# Substitutions in an antibody Fv against ExbD

The target is the biopolymer transporter ExbD from an Acidobacteriota bacterium, possibly just one domain of it. The site combines a patch of β-sheet and neighbouring loops with both ends of the chain. All structures and effects described here came from computational prediction and may not reflect real binding.

Target sequence: MIRDDVVVIQVLADGTLRINQEPVSWERLGNRIEEVFKLRATRVAFIRGDGAVEFGVVAKVIDVMHTSGIASVGLLTPDLEKGLGQF

Starting Fv: VH: QVQLVQSGGGLVQPGGSLRVSCAASGFTFSRFNMDWVRQAPGKGFEWVGRSRAKVFFYTTEYAASVRGRFTISRHTSEDLLYLELNTVKTEDTAVYFCARIVYRLRKDTFGIIGLDIWGQGTMVTVSS VL: DIQMTQSPSSVSASVGDRVIITCRASQGIDSSLAWYQQKPGRAPRLLIYDASNLHSGVPSRFSGRGSGTEFTLTINSLQPEDFATYYCQQSFSAPSTFGGGTKVEIK

Numbering runs sequentially along each chain rather than following an antibody scheme. At the start, heavy-chain CDR-H3 lay against the sheet, with Phe110 hydrogen bonded to the backbone of target Val6. Heavy-chain Arg50 formed a salt bridge with target Asp4, while the light chain covered the target's N-terminus. Each mutant was built on the best design so far and compared with it.

## Heavy-chain F57H

The predicted consequence of F57H for complex formation was a gain. In CDR-H2, Phe57 had rested on target Val44 and Ser72, and the more polar histidine kept only Ser72. Elsewhere, heavy-chain Arg31 picked up target Gln86 and Phe87, although other CDR-H2 contacts were lost. The benefit may therefore have been indirect. His57 was carried forward.

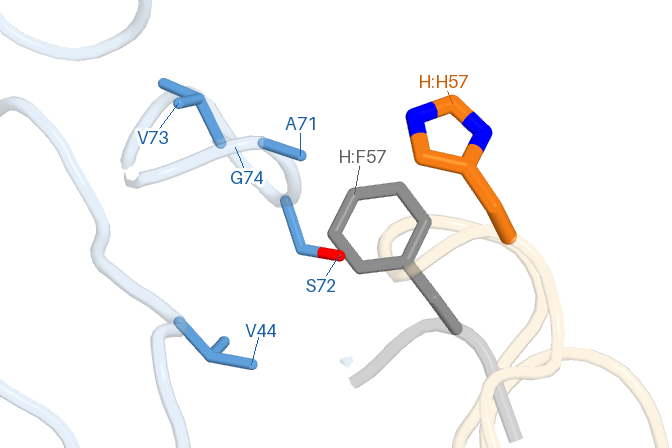
Heavy-chain F57H near target Val44 and Ser72, with the old side chain gray, the new one orange and target residues blue. Here and below, any dashes link polar atoms that lie close in one sampled model; the text follows the consensus of the predictions, so the two can differ.

## Heavy-chain R31L/N33L/L105F

R31L/N33L/L105F was expected to lower affinity sharply. In CDR-H1, Arg31 and Asn33 had both touched target Phe87, while Leu105 in CDR-H3 lay against target Glu81. The mutant could not be placed reliably on the target, so there were no new contacts to interpret and no single substitution to blame. It was dropped.

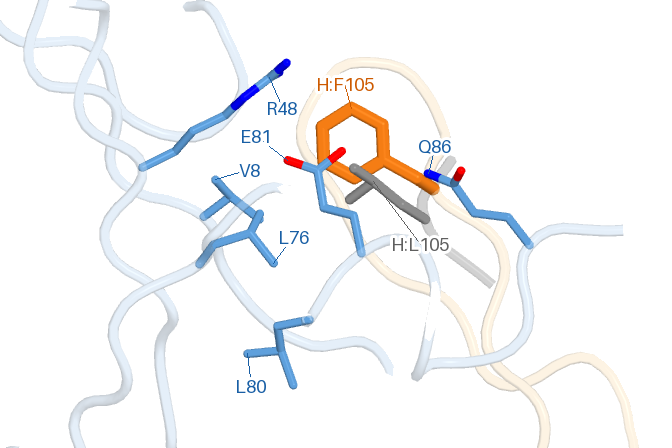
Heavy-chain L105F with target Leu76, Leu80 and Glu81.

## Heavy-chain N33T/Y103R with light-chain F92Y

With N33T/Y103R and F92Y, predicted binding went up. Heavy-chain Tyr103 had simply leaned on target Phe87. Arginine kept that contact, formed a salt bridge with target Asp4, and hydrogen bonded to the backbones of Asp4, Gly85 and Phe87. Its length and charge seemed suited to linking the target's two ends.

Heavy-chain Thr33 replaced packing on Phe87 with a hydrogen bond to its backbone. Light-chain Tyr92 stayed on target Met1 and Arg3 but lost that position's backbone hydrogen bonds. All three substitutions were kept, though this mutant could not separate their contributions.

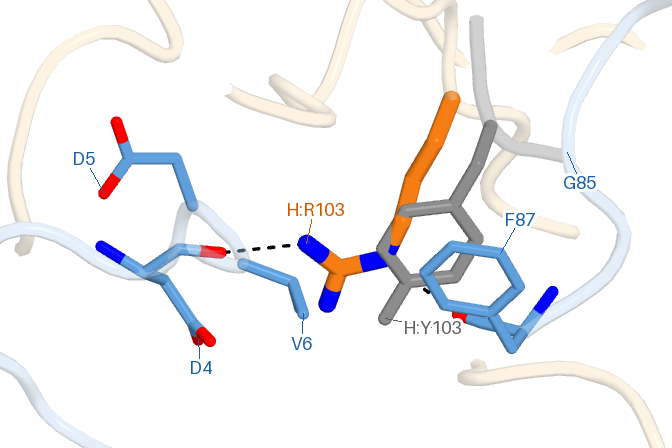
Heavy-chain Y103R with target Asp4, Gly85 and Phe87.

## Heavy-chain D108Q/F110L with light-chain Y49L

After D108Q/F110L and Y49L, the binder was predicted to bind more loosely. Heavy-chain Gln108 lacked the aspartate's hydrogen bonds to the backbones of target Asn20 and Gln21. Leu110 still touched target Val8 and Phe46 but no longer reached Leu76, Leu80 or Phe87. In the light-chain framework, Leu49 gave up the tyrosine's contact with target Leu84. Any of these losses could have mattered, and the set was discarded.

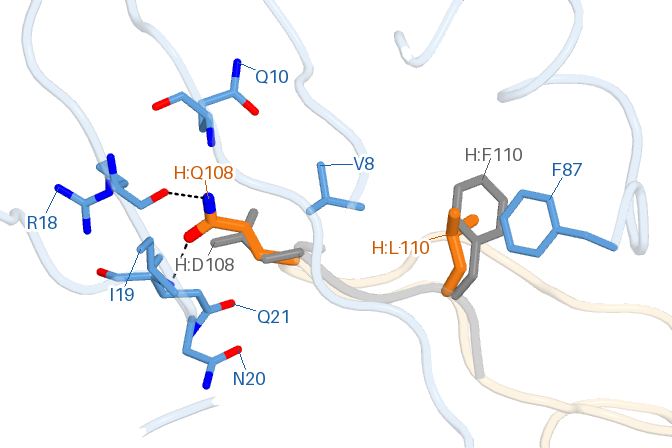
Heavy-chain D108Q/F110L with target Val8, Asn20, Gln21 and Phe87.

## Heavy-chain R31M/V102L/F110I

For the R31M/V102L/F110I mutant, the computed strength of binding shrank. Met31 and Leu102 added packing on target Gln86 and Gly85, respectively, but Ile110 fell short of target Leu76 and Leu80. Heavy-chain Arg52 and Arg103 also lost their salt bridges to Asp4. The new peripheral contacts apparently did not compensate, and nothing was retained.

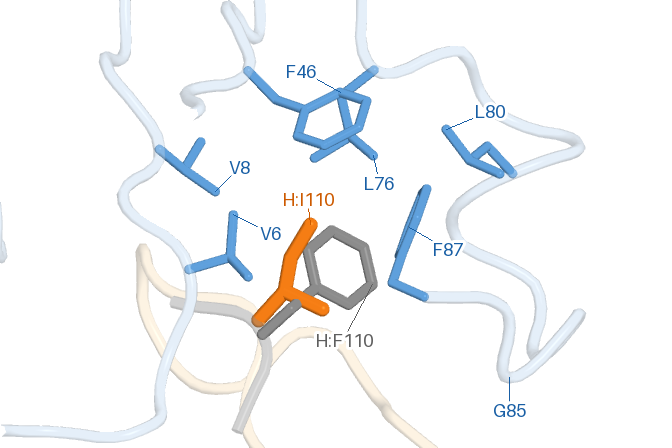
Heavy-chain F110I with target Val8, Phe46, Leu76 and Leu80.

## Heavy-chain V55I/R103M with light-chain Y92D

The modelled effect of V55I/R103M and Y92D on complex formation was a large loss. Heavy-chain Ile55 gained target Phe46 and Gly74, and light-chain Asp92 traded aromatic packing for a salt bridge with target Arg3. Heavy-chain Met103, however, touched only target Val6. An uncharged side chain unable to reproduce the arginine's polar network was a plausible cause, though not an isolated one. The mutant was set aside.

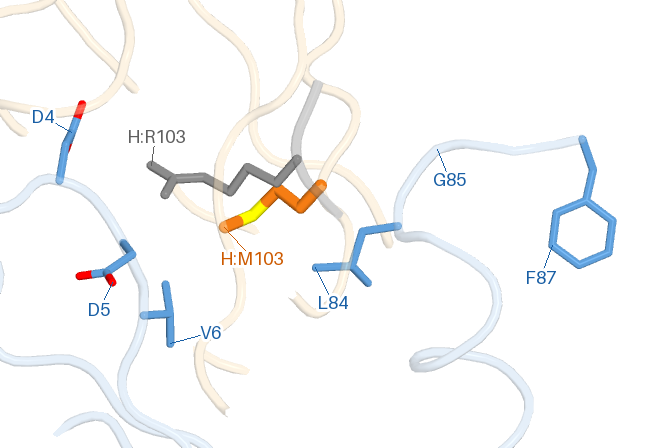
Heavy-chain R103M with target Asp4, Val6 and Phe87.

## Heavy-chain R103T

R103T alone was expected to lower affinity. Threonine preserved the backbone hydrogen bond to target Gly85 but lost both Asp4 and Phe87, suggesting that a short side chain could not span the gap between them. Arg103 stayed.

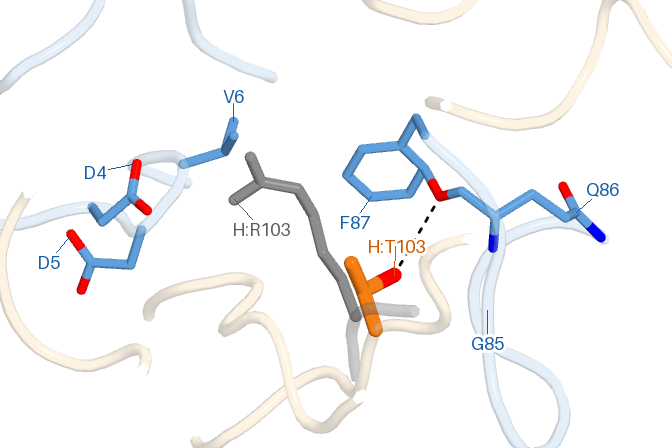
Heavy-chain R103T with target Asp4, Gly85 and Phe87.

## Heavy-chain R52G

With R52G, predicted binding stayed about where it was. Arg52 in CDR-H2 had paired with target Asp4 and rested on Thr42, whereas glycine made no lasting contact. Arg103 lost its bonds to Asp4 too, while new hydrogen bonds formed to target Ile2, Asp4 and Gln86 from elsewhere in the binder. These may have compensated, so not every salt bridge to Asp4 appeared essential. The substitution was not adopted.

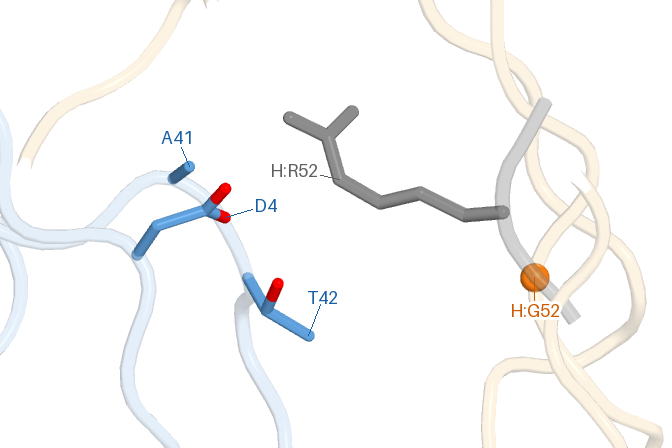
Heavy-chain R52G with target Asp4 and Thr42.

## Heavy-chain F32V/K107G

After F32V/K107G, the binder was expected to bind much as before. Phe32 had lain against target Gln86 and Lys107 against target Gln21, and their smaller replacements only grazed the target. Those contacts with polar side chains probably contributed little. The best design so far was unchanged.

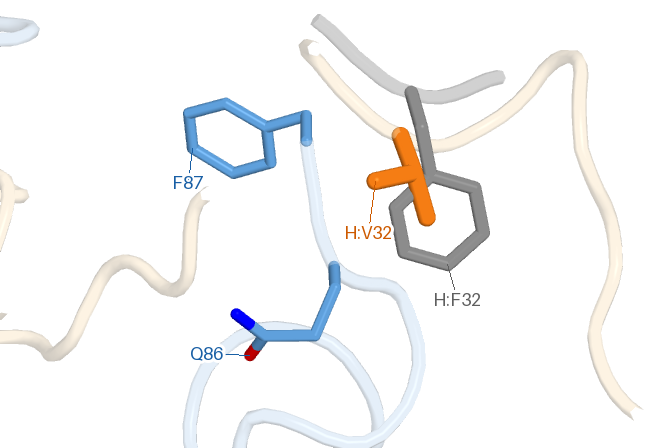
Heavy-chain F32V with target Gln86 and Phe87.

## Light-chain Y92W

For the Y92W mutant, the predicted strength of binding held steady. Tryptophan in CDR-L3 kept the contact with target Arg3 and let go of Met1. A larger ring offered no evident advantage here, so Tyr92 remained.

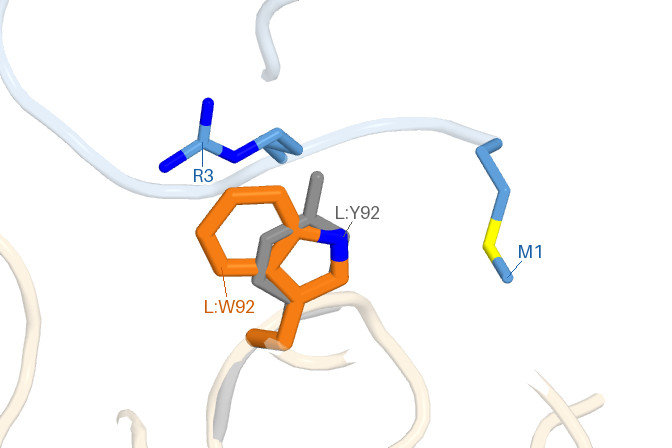
Light-chain Y92W with target Met1 and Arg3.

## Heavy-chain R31F

The predicted result of R31F for complex formation was a loss. Arginine and phenylalanine made the same backbone hydrogen bond to target Phe87, so the contacts did not explain the difference. Arg31 was retained.

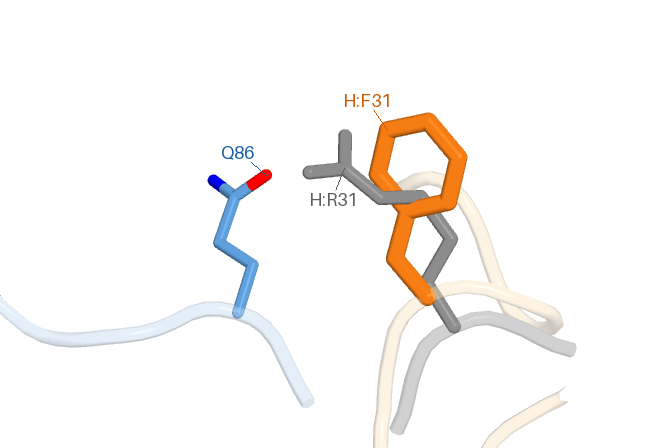
Heavy-chain R31F beside target Gln86.

## Heavy-chain R50K/F110H

R50K/F110H was expected to reduce affinity severely, and no trustworthy complex emerged. Lysine kept the charge with which Arg50 had engaged target Asp4, but had less reach and fewer hydrogen-bond donors. Histidine put a polar ring where Phe110 had met a hydrophobic patch. Either could have been responsible, and neither was kept.

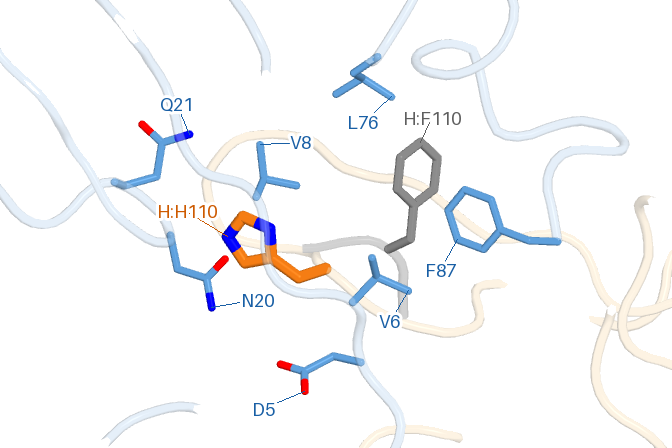
Heavy-chain F110H with target Val6, Val8, Leu76 and Phe87.

## Heavy-chain D108L/G111F

With D108L/G111F, modelled binding rose. Leu108 maintained the backbone hydrogen bond to target Val8 and exchanged the aspartate's contacts with Asn20 and Gln21 for packing on Val8 and Gln10. Phe111 covered target Asp5, which glycine had hardly reached. Extra packing on either side of Phe110 probably helped, even though Phe110 itself lost target Leu80. The pair, tested only together, entered the best design so far.

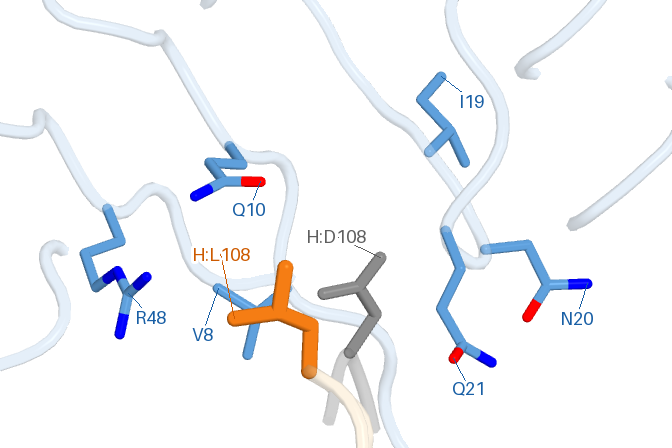
Heavy-chain D108L with target Val8, Gln10, Asn20 and Gln21.

## Heavy-chain R103S

After R103S, the binder was predicted to bind far more loosely. Arginine had engaged target Asp4, Gln86 and Phe87, whereas serine offered only a backbone hydrogen bond to Gly85. As with threonine, a small hydroxyl side chain seemed unable to hold both ends of the target. Arg103 was kept.

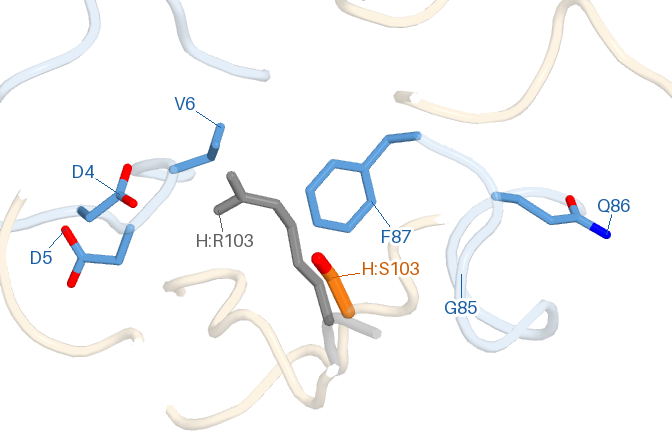
Heavy-chain R103S with target Asp4, Gly85, Gln86 and Phe87.

## Heavy-chain F110L

For the F110L mutant, computed binding strength fell steeply. Leucine retained the backbone hydrogen bond to target Val6 and touched Val6 and Phe46, but lost Val8, Leu76 and Phe87. The salt bridges from heavy-chain Arg52 and Arg103 to Asp4 also disappeared. Tested alone, this substitution suggested that hydrophobicity was not enough and that the broad ring helped seat the loop. Phe110 stayed.

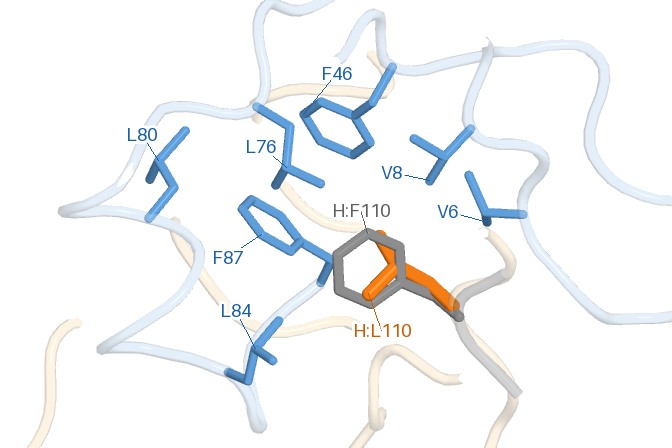
Heavy-chain F110L with target Val8, Phe46, Leu76 and Phe87.

## Heavy-chain T109I/F110V

The expected consequence of T109I/F110V for complex formation was a large loss. Thr109 had lain along target Asp5 and Val7, but isoleucine touched Asn20 instead. Val110 kept Phe46 and Phe87 while losing Val8 and Leu76. This fitted the need for a larger residue at 110, although Ile109 may have contributed. Both were discarded.

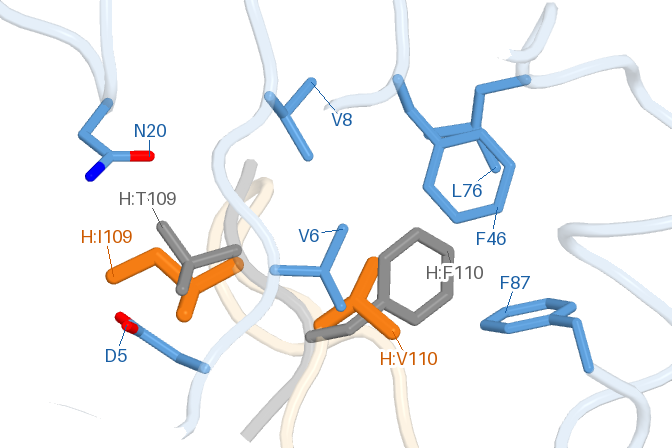
Heavy-chain T109I/F110V with target Asp5, Val8, Asn20 and Leu76.

## What the predictions favored against ExbD

The best design overall carried heavy-chain N33T/F57H/Y103R/D108L/G111F and light-chain F92Y. It was predicted to bind far better than the starting Fv, with a confidently modelled interface.

Final Fv: VH: QVQLVQSGGGLVQPGGSLRVSCAASGFTFSRFTMDWVRQAPGKGFEWVGRSRAKVFHYTTEYAASVRGRFTISRHTSEDLLYLELNTVKTEDTAVYFCARIVRRLRKLTFFIIGLDIWGQGTMVTVSS VL: DIQMTQSPSSVSASVGDRVIITCRASQGIDSSLAWYQQKPGRAPRLLIYDASNLHSGVPSRFSGRGSGTEFTLTINSLQPEDFATYYCQQSYSAPSTFGGGTKVEIK

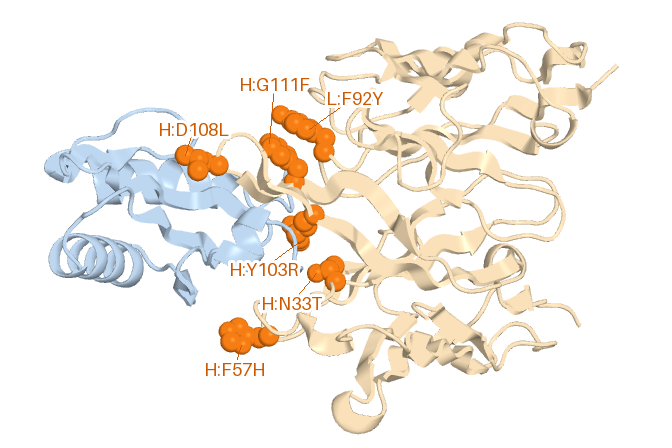
The final complex, with the target pale blue, the binder pale orange and side chains that differ from the start as orange spheres.

The predictions favored a CDR-H3 paired backbone to backbone with target Val6 and Val8. The clearest side-chain preferences were heavy-chain Phe110, spread across target Val8, Phe46, Leu76 and Phe87, and heavy-chain Arg103, linking target Asp4 to the C-terminus. Hydrophobic residues at heavy-chain 108 and 111 were favored as a pair. Heavy-chain Arg50 beside Asp4 and Thr33 beside Phe87 belonged to the preferred interface, though neither was tested alone.

At the target's N-terminus, light-chain 92 accepted tyrosine or tryptophan, and elsewhere heavy-chain 32, 52 and 107 tolerated smaller residues. The predictions argued against phenylalanine at heavy-chain 31, short or uncharged residues at 103, and anything smaller or more polar than phenylalanine at 110.